Side-chain replacements in a minibinder for dihydrofolate reductase

The target was dihydrofolate reductase from an unclassified member of the Bacillus cereus group.

Target sequence: MRNWKAIVAMGENRVIGINNTLPWDIPEEKEWFRTKTSKQLLVLGRKTFESITFRNPESKYLVLSKSEKNSEHDSNVQFINSINKLDSINTSKEVWICGGEEIYRQTLTNCSELYLTTIKQSFDGDCYFPDYKEDFIFNEIIFENEHFIIEKYINKNGVNSVEFNS

Starting binder sequence: MPSSSSSSAAEAAAKRLYRFLEEMGIEGAREIAQELFQQLQGSDDRAEERLRRLARFLYRHRRNGEDKSDIAEELRIILSQ

A model of the two together, with the target as the first chain:
């Protein structure tokens, strides 16, 4: 297990996308993502990266692509061809796994924390978040309104050596 | 200390409860938090449900503010289920 953090927004049926887009438009949830991952290292698949409408210049983007074609000229964007390359990245930034489906499939069981937004409805979709309940246990509610809930989960195999002393 | 995931989540929850109770001035904050930690360390099939009820309690009271006498009773109900 790594010290990686996953972040995702999904429907109640675990849909995370349709036709390379989101089936919802919730500005408050988008702002949560931007704020939480601000100035950090974001790991995402090529299709997810290409769907981003705003790039934070203070963040770093590691884009997983089978093609090593390096057509991007922004200094804060780096392409990698394997998730194993992430272990060789030397950074003081937090490492955030941002999707899509294939990236979560490869990385989720190695994440120590999961930040999960659930939109309180189901959607038709072609991309899904993996079934996370075997590997993660609920920890806290970060935010809730009538439309969505943001929760934190901790990996069942993760050990945070936190002593409870009085 | 156990390395199981439910034990780790129980420790985090107990620490959040302890800090909350101290800030509210609730008598016996340490004892209440320790009781919660012990009850959540077991192989109880309802461990996640207890954690969720505690999380909703902490979220509600952090946001809304409430009478301190109701807080203690709600916690005892949560711990007794």
């Amino acid at each position: 297990m790594r010290n990686w953090k996953a972040i995702v927004a999904m429907g109640e049926n675990r849909v995370i996308g349709i036709n390379n887009t989101l089936p919802w438009d919730i500005p408050e949830e988008k702002e949560w993502f931007r704020t939480k991952t601000s100035k950090q290292l974001l790991v995402l698949g090529r299709k997810t990266f290409e769907s981003i409408t705003f790039r934070n210049p203070e963040s770093k983007y590691l884009v997983l692509s089978k093609s090593e074609k390096n057509s991007e000229h922004d200094s804060n964007v780096q392409f990698i061809n394997s998730i194993n390359k992430l272990d060789s990245i030397n950074t003081s930034k937090e490492v955030w796994i941002c999707g899509g489906e294939e990236i979560y499939r490869q990385t989720l069981t190695n994440c120590s924390e999961l930040y999960l937004t659930t939109i309180k409805q189901s959607f038709d979709g072609d991309c899904y978040f993996p079934d996370y309940k075997e590997d993660f246990i609920f920890n806290e509610i970060i935010f809730e309104n009538e439309h969505f809930i943001i929760e934190k989960y901790i990996n069942k195999n993760g050990v945070n050596s936190v002593e409870f002393n009085s | 200390m156990p390395s199981s995931s439910s034990s780790s989540a129980a420790e985090a929850a107990a620490k959040r409860l302890y800090r909350f109770l101290e800030e509210m001035g609730i008598e016996g904050a340490r004892e209440i938090a320790q009781e919660l930690f012990q009850q959540l360390q077991g192989s109880d099939d309802r461990a996640e449900e207890r954690l969720r009820r505690l999380a909703r309690f902490l979220y509600r009271h952090r946001r809304n503010g409430e009478d301190k006498s109701d807080i203690a009773e709600e916690l005892r109900i949560i711990l007794s289920q």

All structures and binding effects described here were predicted by computation, and none was measured in a laboratory.

The first step made the replacement L51F in helix 3 of the starting binder, which had no reliable placement on the target and so no assignable contacts. Predicted binding rose sharply, and the variant became the template, the design on which further replacements were made. F51 lay against target F138, suggesting that an aromatic ring gave the binder a foothold on this strand.

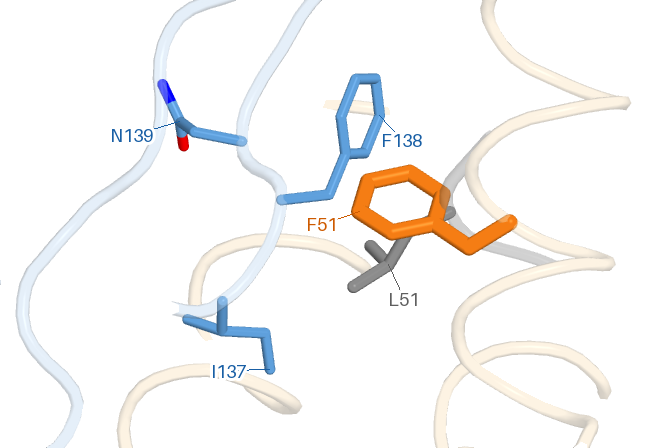
L51F beside target I137, F138 and N139, with the old side chain gray, the new one orange and the target's residues blue. Only one of the repeated predictions is pictured each time, with dashes for its possible hydrogen bonds; the text counts only contacts that most of the models share.

The second step combined E11A, A12S, F51V and R56A. E11 had no lasting contact, A12 grazed target F164, and F51 rested on target F138. R56 lay on target I141 and I149 and formed a salt bridge with E144, close to the like-charged K120. With these replacements, the binder was expected to bind far less avidly, and the template was kept. The variant could not be placed reliably. Shrinking two packing side chains was a plausible cause, although the four effects were not separated.

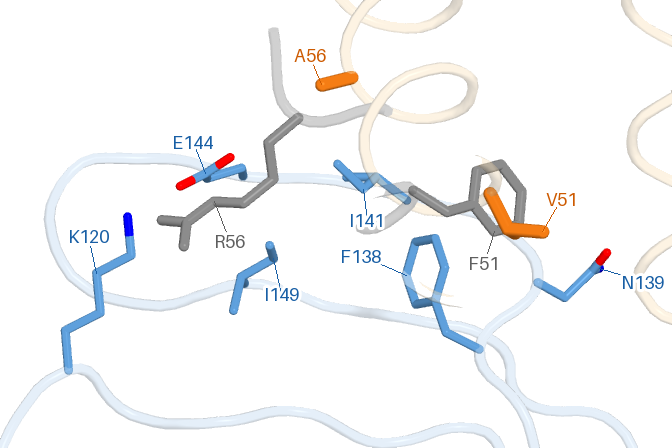
R56A and F51V with target K120, F138, N139, I141, E144 and I149.

The third step changed that same arginine alone, as R56V. Per the model, this probably impaired recognition, and it was dropped. Valine still met target I141 but was apparently too short to reach I149, and it had no charge to offer E144.

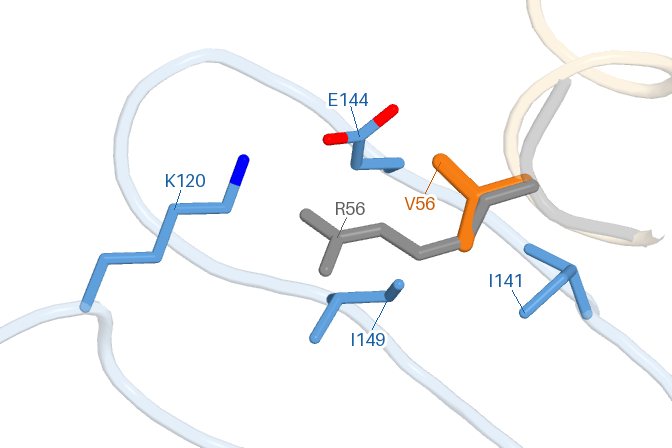
R56V with target K120, I141, E144 and I149.

The fourth step, R16L, replaced a helix 1 arginine that only brushed target N139 and E140. Computed binding fell steeply, and the template stood. No dependable pose remained. The arginine's charge may have complemented target E140, but such light contacts did not account for so large a loss.

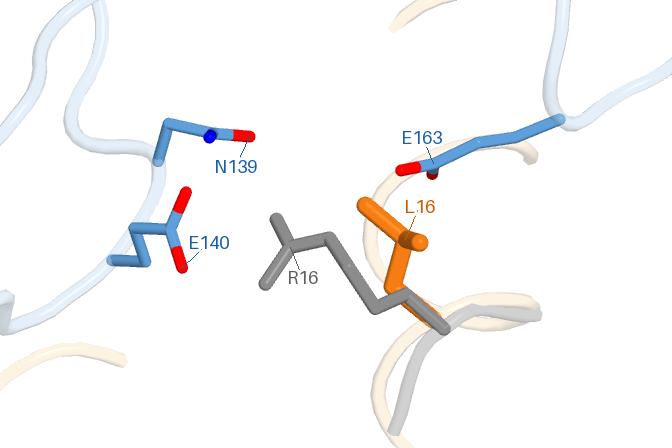
R16L, with the variant laid onto the template's pose, near target N139, E140 and E163.

The fifth step was S5R. The serine had touched target N157 and hydrogen-bonded to the backbone of K156 and N157. With S5R, the binder was predicted to bind more avidly, and it became the template. The binder shifted on the target, yet R5 found no steady partner, so its contacts left the gain unexplained.

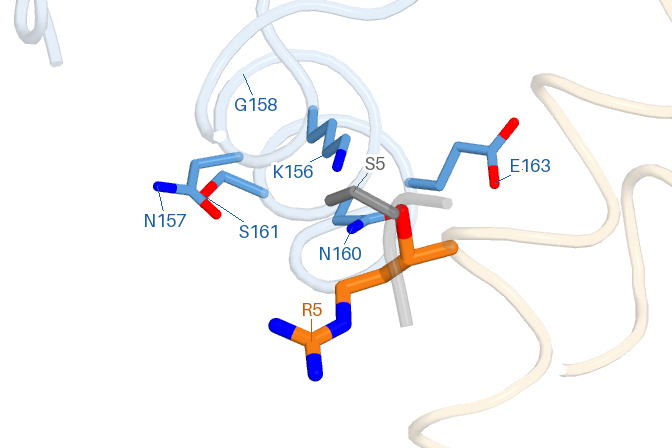
S5R with target K156, N157, G158, N160, S161 and E163.

The sixth step, S8I, replaced a serine in glancing contact with target E163. In the model, recognition was greatly impaired, and the variant was discarded. I8 settled against target V159 and the pose moved, so the new hydrophobic contact may have come at the expense of the wider fit in this template.

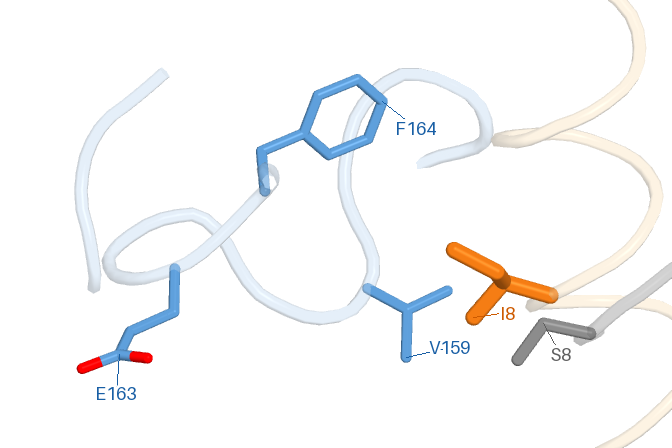
S8I with target V159, E163 and F164.

The seventh step, K15E, reversed the charge of a helix 1 residue with no persistent target contact. Predicted binding went down, and the lysine stayed. The glutamate likewise had no steady partner, and the contacts offered no explanation.

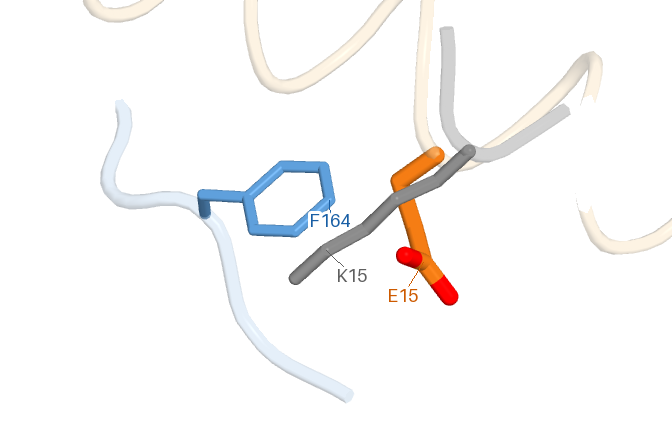
K15E near target F164.

The eighth step combined S8I, A9L, F51H and R56L. S8 and A9 had skimmed target E163 and V159, respectively, while F51 held target F138 and R56 engaged target I141, I149 and E144. The resulting binder was expected to bind much less avidly and was set aside. I8 met target V159, L9 met target I137, and H51 stayed on target F138. L56 lay against target I141 and E144, and binder R63 gained a salt bridge and a backbone hydrogen bond to the latter. The more polar histidine may have suited F138 poorly, but S8I had also been costly alone.

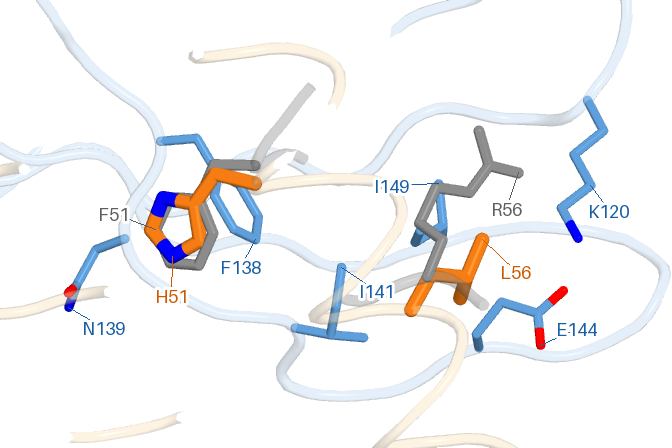
R56L and F51H with target K120, F138, N139, I141, E144 and I149.

The ninth step made S8A, R16N, R56L and R76E. S8 and R56 had the contacts just described, R16 by now formed a salt bridge with target E140, and R76 in helix 4 had no regular partner. Per the model, recognition was probably left about intact, and the template was unchanged. In a shifted pose, A8 grazed target residues V159 to S161, N16 hydrogen-bonded to the backbone of target N139, and L56 again met target I141 and E144. Binder R5 and A9 reached target N157 and I137, respectively. These gains perhaps offset the lost salt bridges.

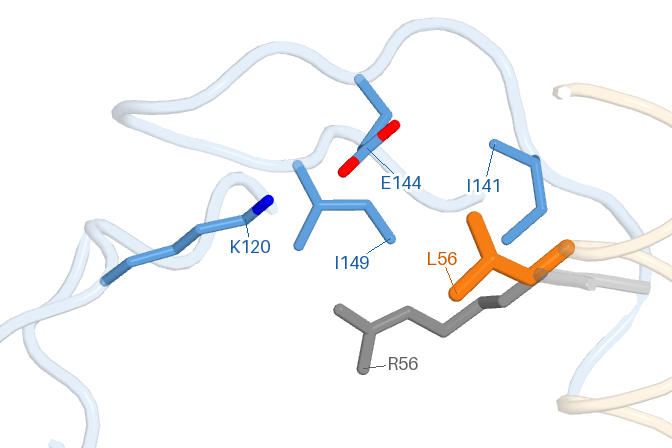
R56L with target K120, I141, E144 and I149.

The tenth step, A55M, enlarged a helix 3 residue resting on target F138. Modelled binding decreased, and alanine was retained. M55 touched the same ring, while the pose changed and binder R16 and Y18 came against target N139 and F164, respectively. The longer side chain may have been hard to accommodate in this template's orientation.

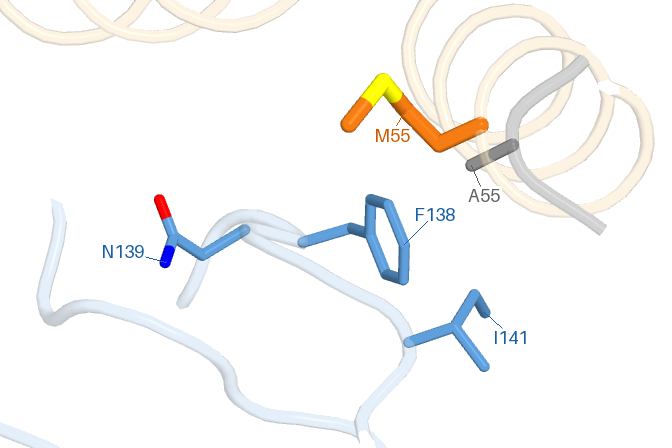
A55M with target F138, N139 and I141.

The eleventh step joined S8I, A12Y, K15E and R56L. A12 and K15 had lacked stable contacts, S8 had brushed target E163, and R56 had engaged target I141, I149 and E144. With this set, the binder was predicted to bind more avidly, and all four replacements entered the template. The pose shifted, with I8 along target V159, N160 and S161, Y12 on target I154 and V159, and E15 on target V162 and F164. L56 touched target E144, and binder R5 reached target K156 and N157. S8I and K15E had each been unfavorable alone, so their effects probably depended on how helix 1 lay. A12Y was the only untried member, but its share was not isolated.

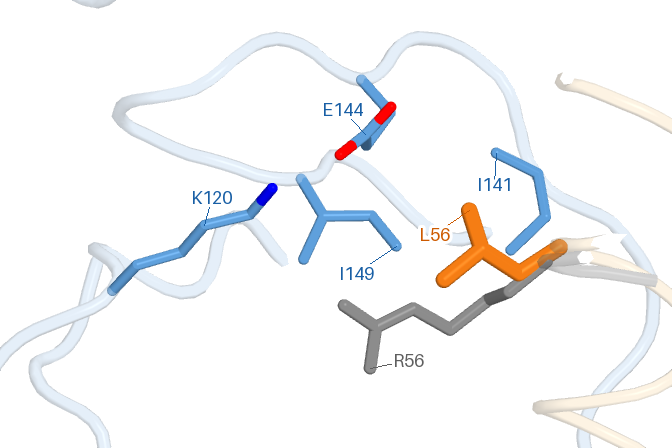
R56L among target K120, I141, E144 and I149.

The twelfth step, R19K, altered a helix 1 residue with no sustained target contact. According to the model, recognition was probably unaffected, and R19 remained. Lysine preserved the charge and was equally unengaged, which likely explained the indifference.

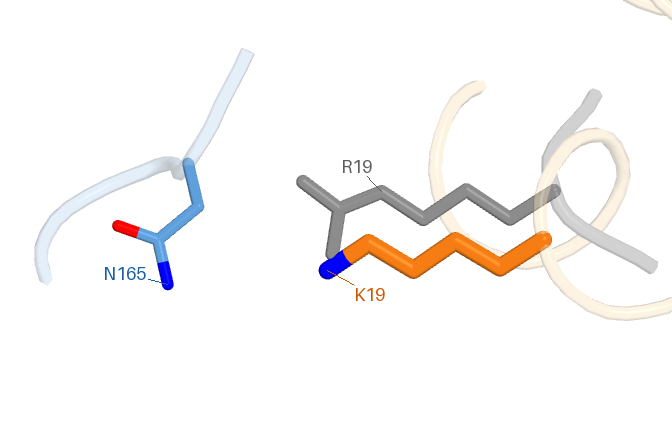
R19K near target N165.

The thirteenth step, S6E, replaced a serine that scarcely reached target K156. Predicted binding went up, giving a new template. E6 lay against K156 and formed a salt bridge with it, the likely source of the gain. Binder R5 also traded hydrogen bonds to the backbone of target K156 and V159 for one to that of E134, and paired with target D135 despite the nearby positive charge of K156.

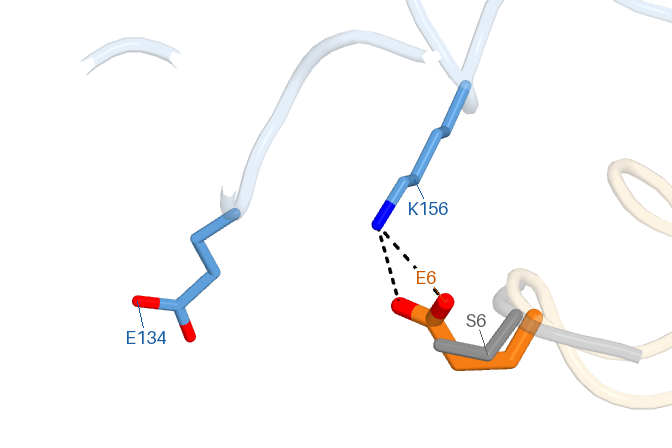
S6E with target E134 and K156.

The fourteenth step combined A9L, G42A, E49D and A55M. A9 had rested on target I137 and K156, and A55 on target F138, whereas G42 and E49 had no steady partners. The binder was expected to bind more avidly, and the set was carried forward. L9 added target V159 to the alanine's contacts, M55 stayed on target F138, and A42 and D49 remained unengaged. Binder Y12 gained packing against target I137 and hydrogen bonds to N139 and the backbone of F138, while binder R5 lost its links to target E134 and D135. A snugger fit around L9 and Y12 was a plausible reason, though no single replacement could be credited.

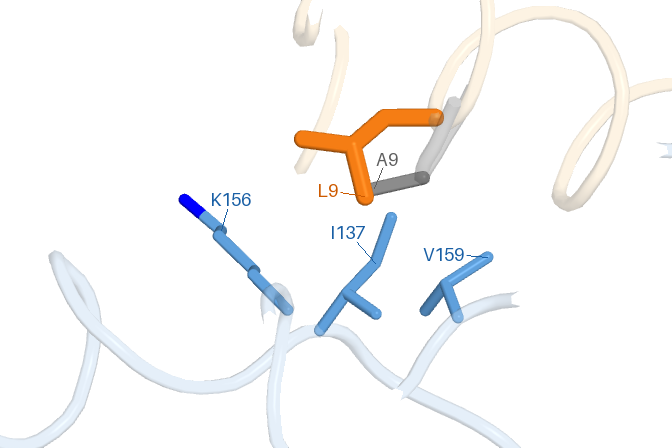
A9L with target I137, K156 and V159.

The fifteenth step, L9K, replaced the leucine lying among target I137, K156 and V159. Per the model, this probably weakened recognition, and leucine was kept. K9 packed only against target I137 and brought its positive charge near K156, so lost packing and repulsion presumably outweighed new hydrogen bonds from binder E11 to target S161 and the V162 backbone.

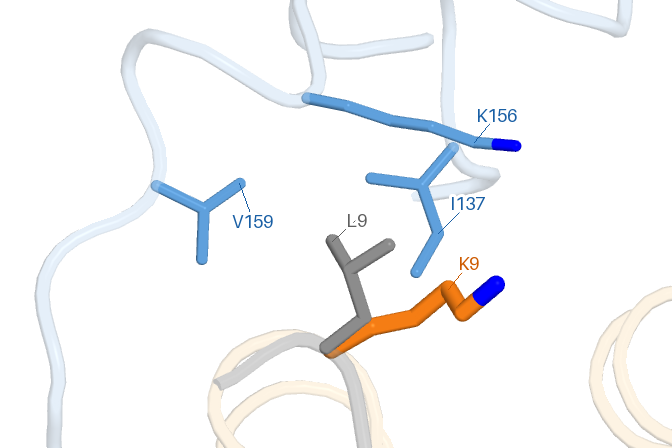
L9K with target I137, K156 and V159.

The sixteenth step made E11Q, Y12F, A14L and L56R. E11 had touched target V162, A14 target F164, and L56 target I141 and I149. Y12 had lain on target I137, I154 and V159 while hydrogen-bonding to F138 and N139. Computed binding declined, and the template stood. F12 kept the packing but, lacking a hydroxyl, lost the hydrogen bonds. Q11 met target F164, while binder L14 and Y18 no longer held it. R56 regained its salt bridge with target E144, again near K120. The missing hydroxyl and the disturbance around F164 were both possible causes.

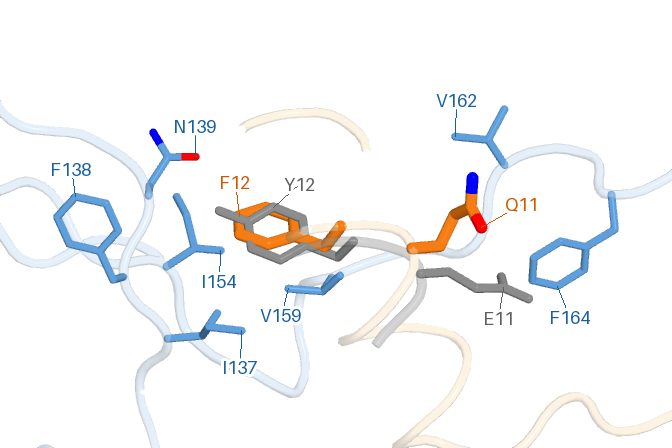
Y12F and E11Q with target I137, F138, N139, I154, V159, V162 and F164.

The best design was the template from the fourteenth step, carrying S5R, S6E, S8I, A9L, A12Y, K15E, G42A, E49D, L51F, A55M and R56L. It had a confidently modelled interface and was predicted to bind far better than the starting binder.

Final binder sequence: MPSSRESILAEYAAERLYRFLEEMGIEGAREIAQELFQQLQASDDRAEDRFRRLMLFLYRHRRNGEDKSDIAEELRIILSQ

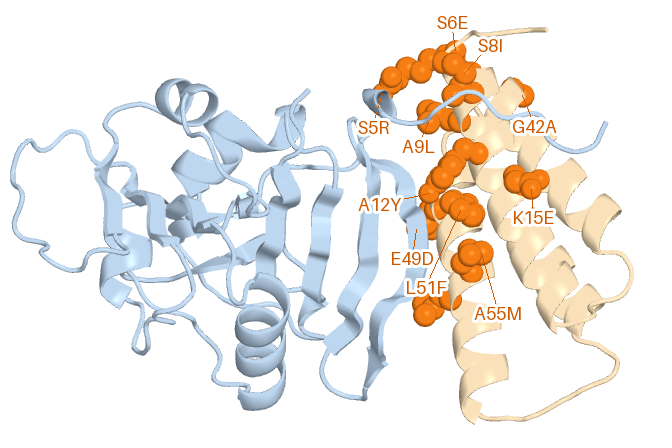
The whole final complex, with the target pale blue, the binder pale orange and the side chains that differ from the start as orange spheres.

The predictions favored a binder that covered the target's hydrophobic strand residues with helix 3: an aromatic F51 on target I137 and F138, supported by M55, with L56 and Y59 on target I141. In helix 1 they favored aliphatic I8 and L9 against target V159, alongside a Y12 able both to pack and to hydrogen-bond. Binder A14, Y18, A33, Q34 and F37 surrounded target F164. Complementary charges completed the site, with binder E6 and E48 suited to target K156, binder R52 to target E151, and binder R60 and R63 to target E144. The predictions disfavored lysine at binder position 9, leucine at 16 and valine at 56, as well as combinations that removed F51 or the Y12 hydroxyl. S8I, K15E and A55M were unfavorable alone and appeared in improved designs only with other replacements.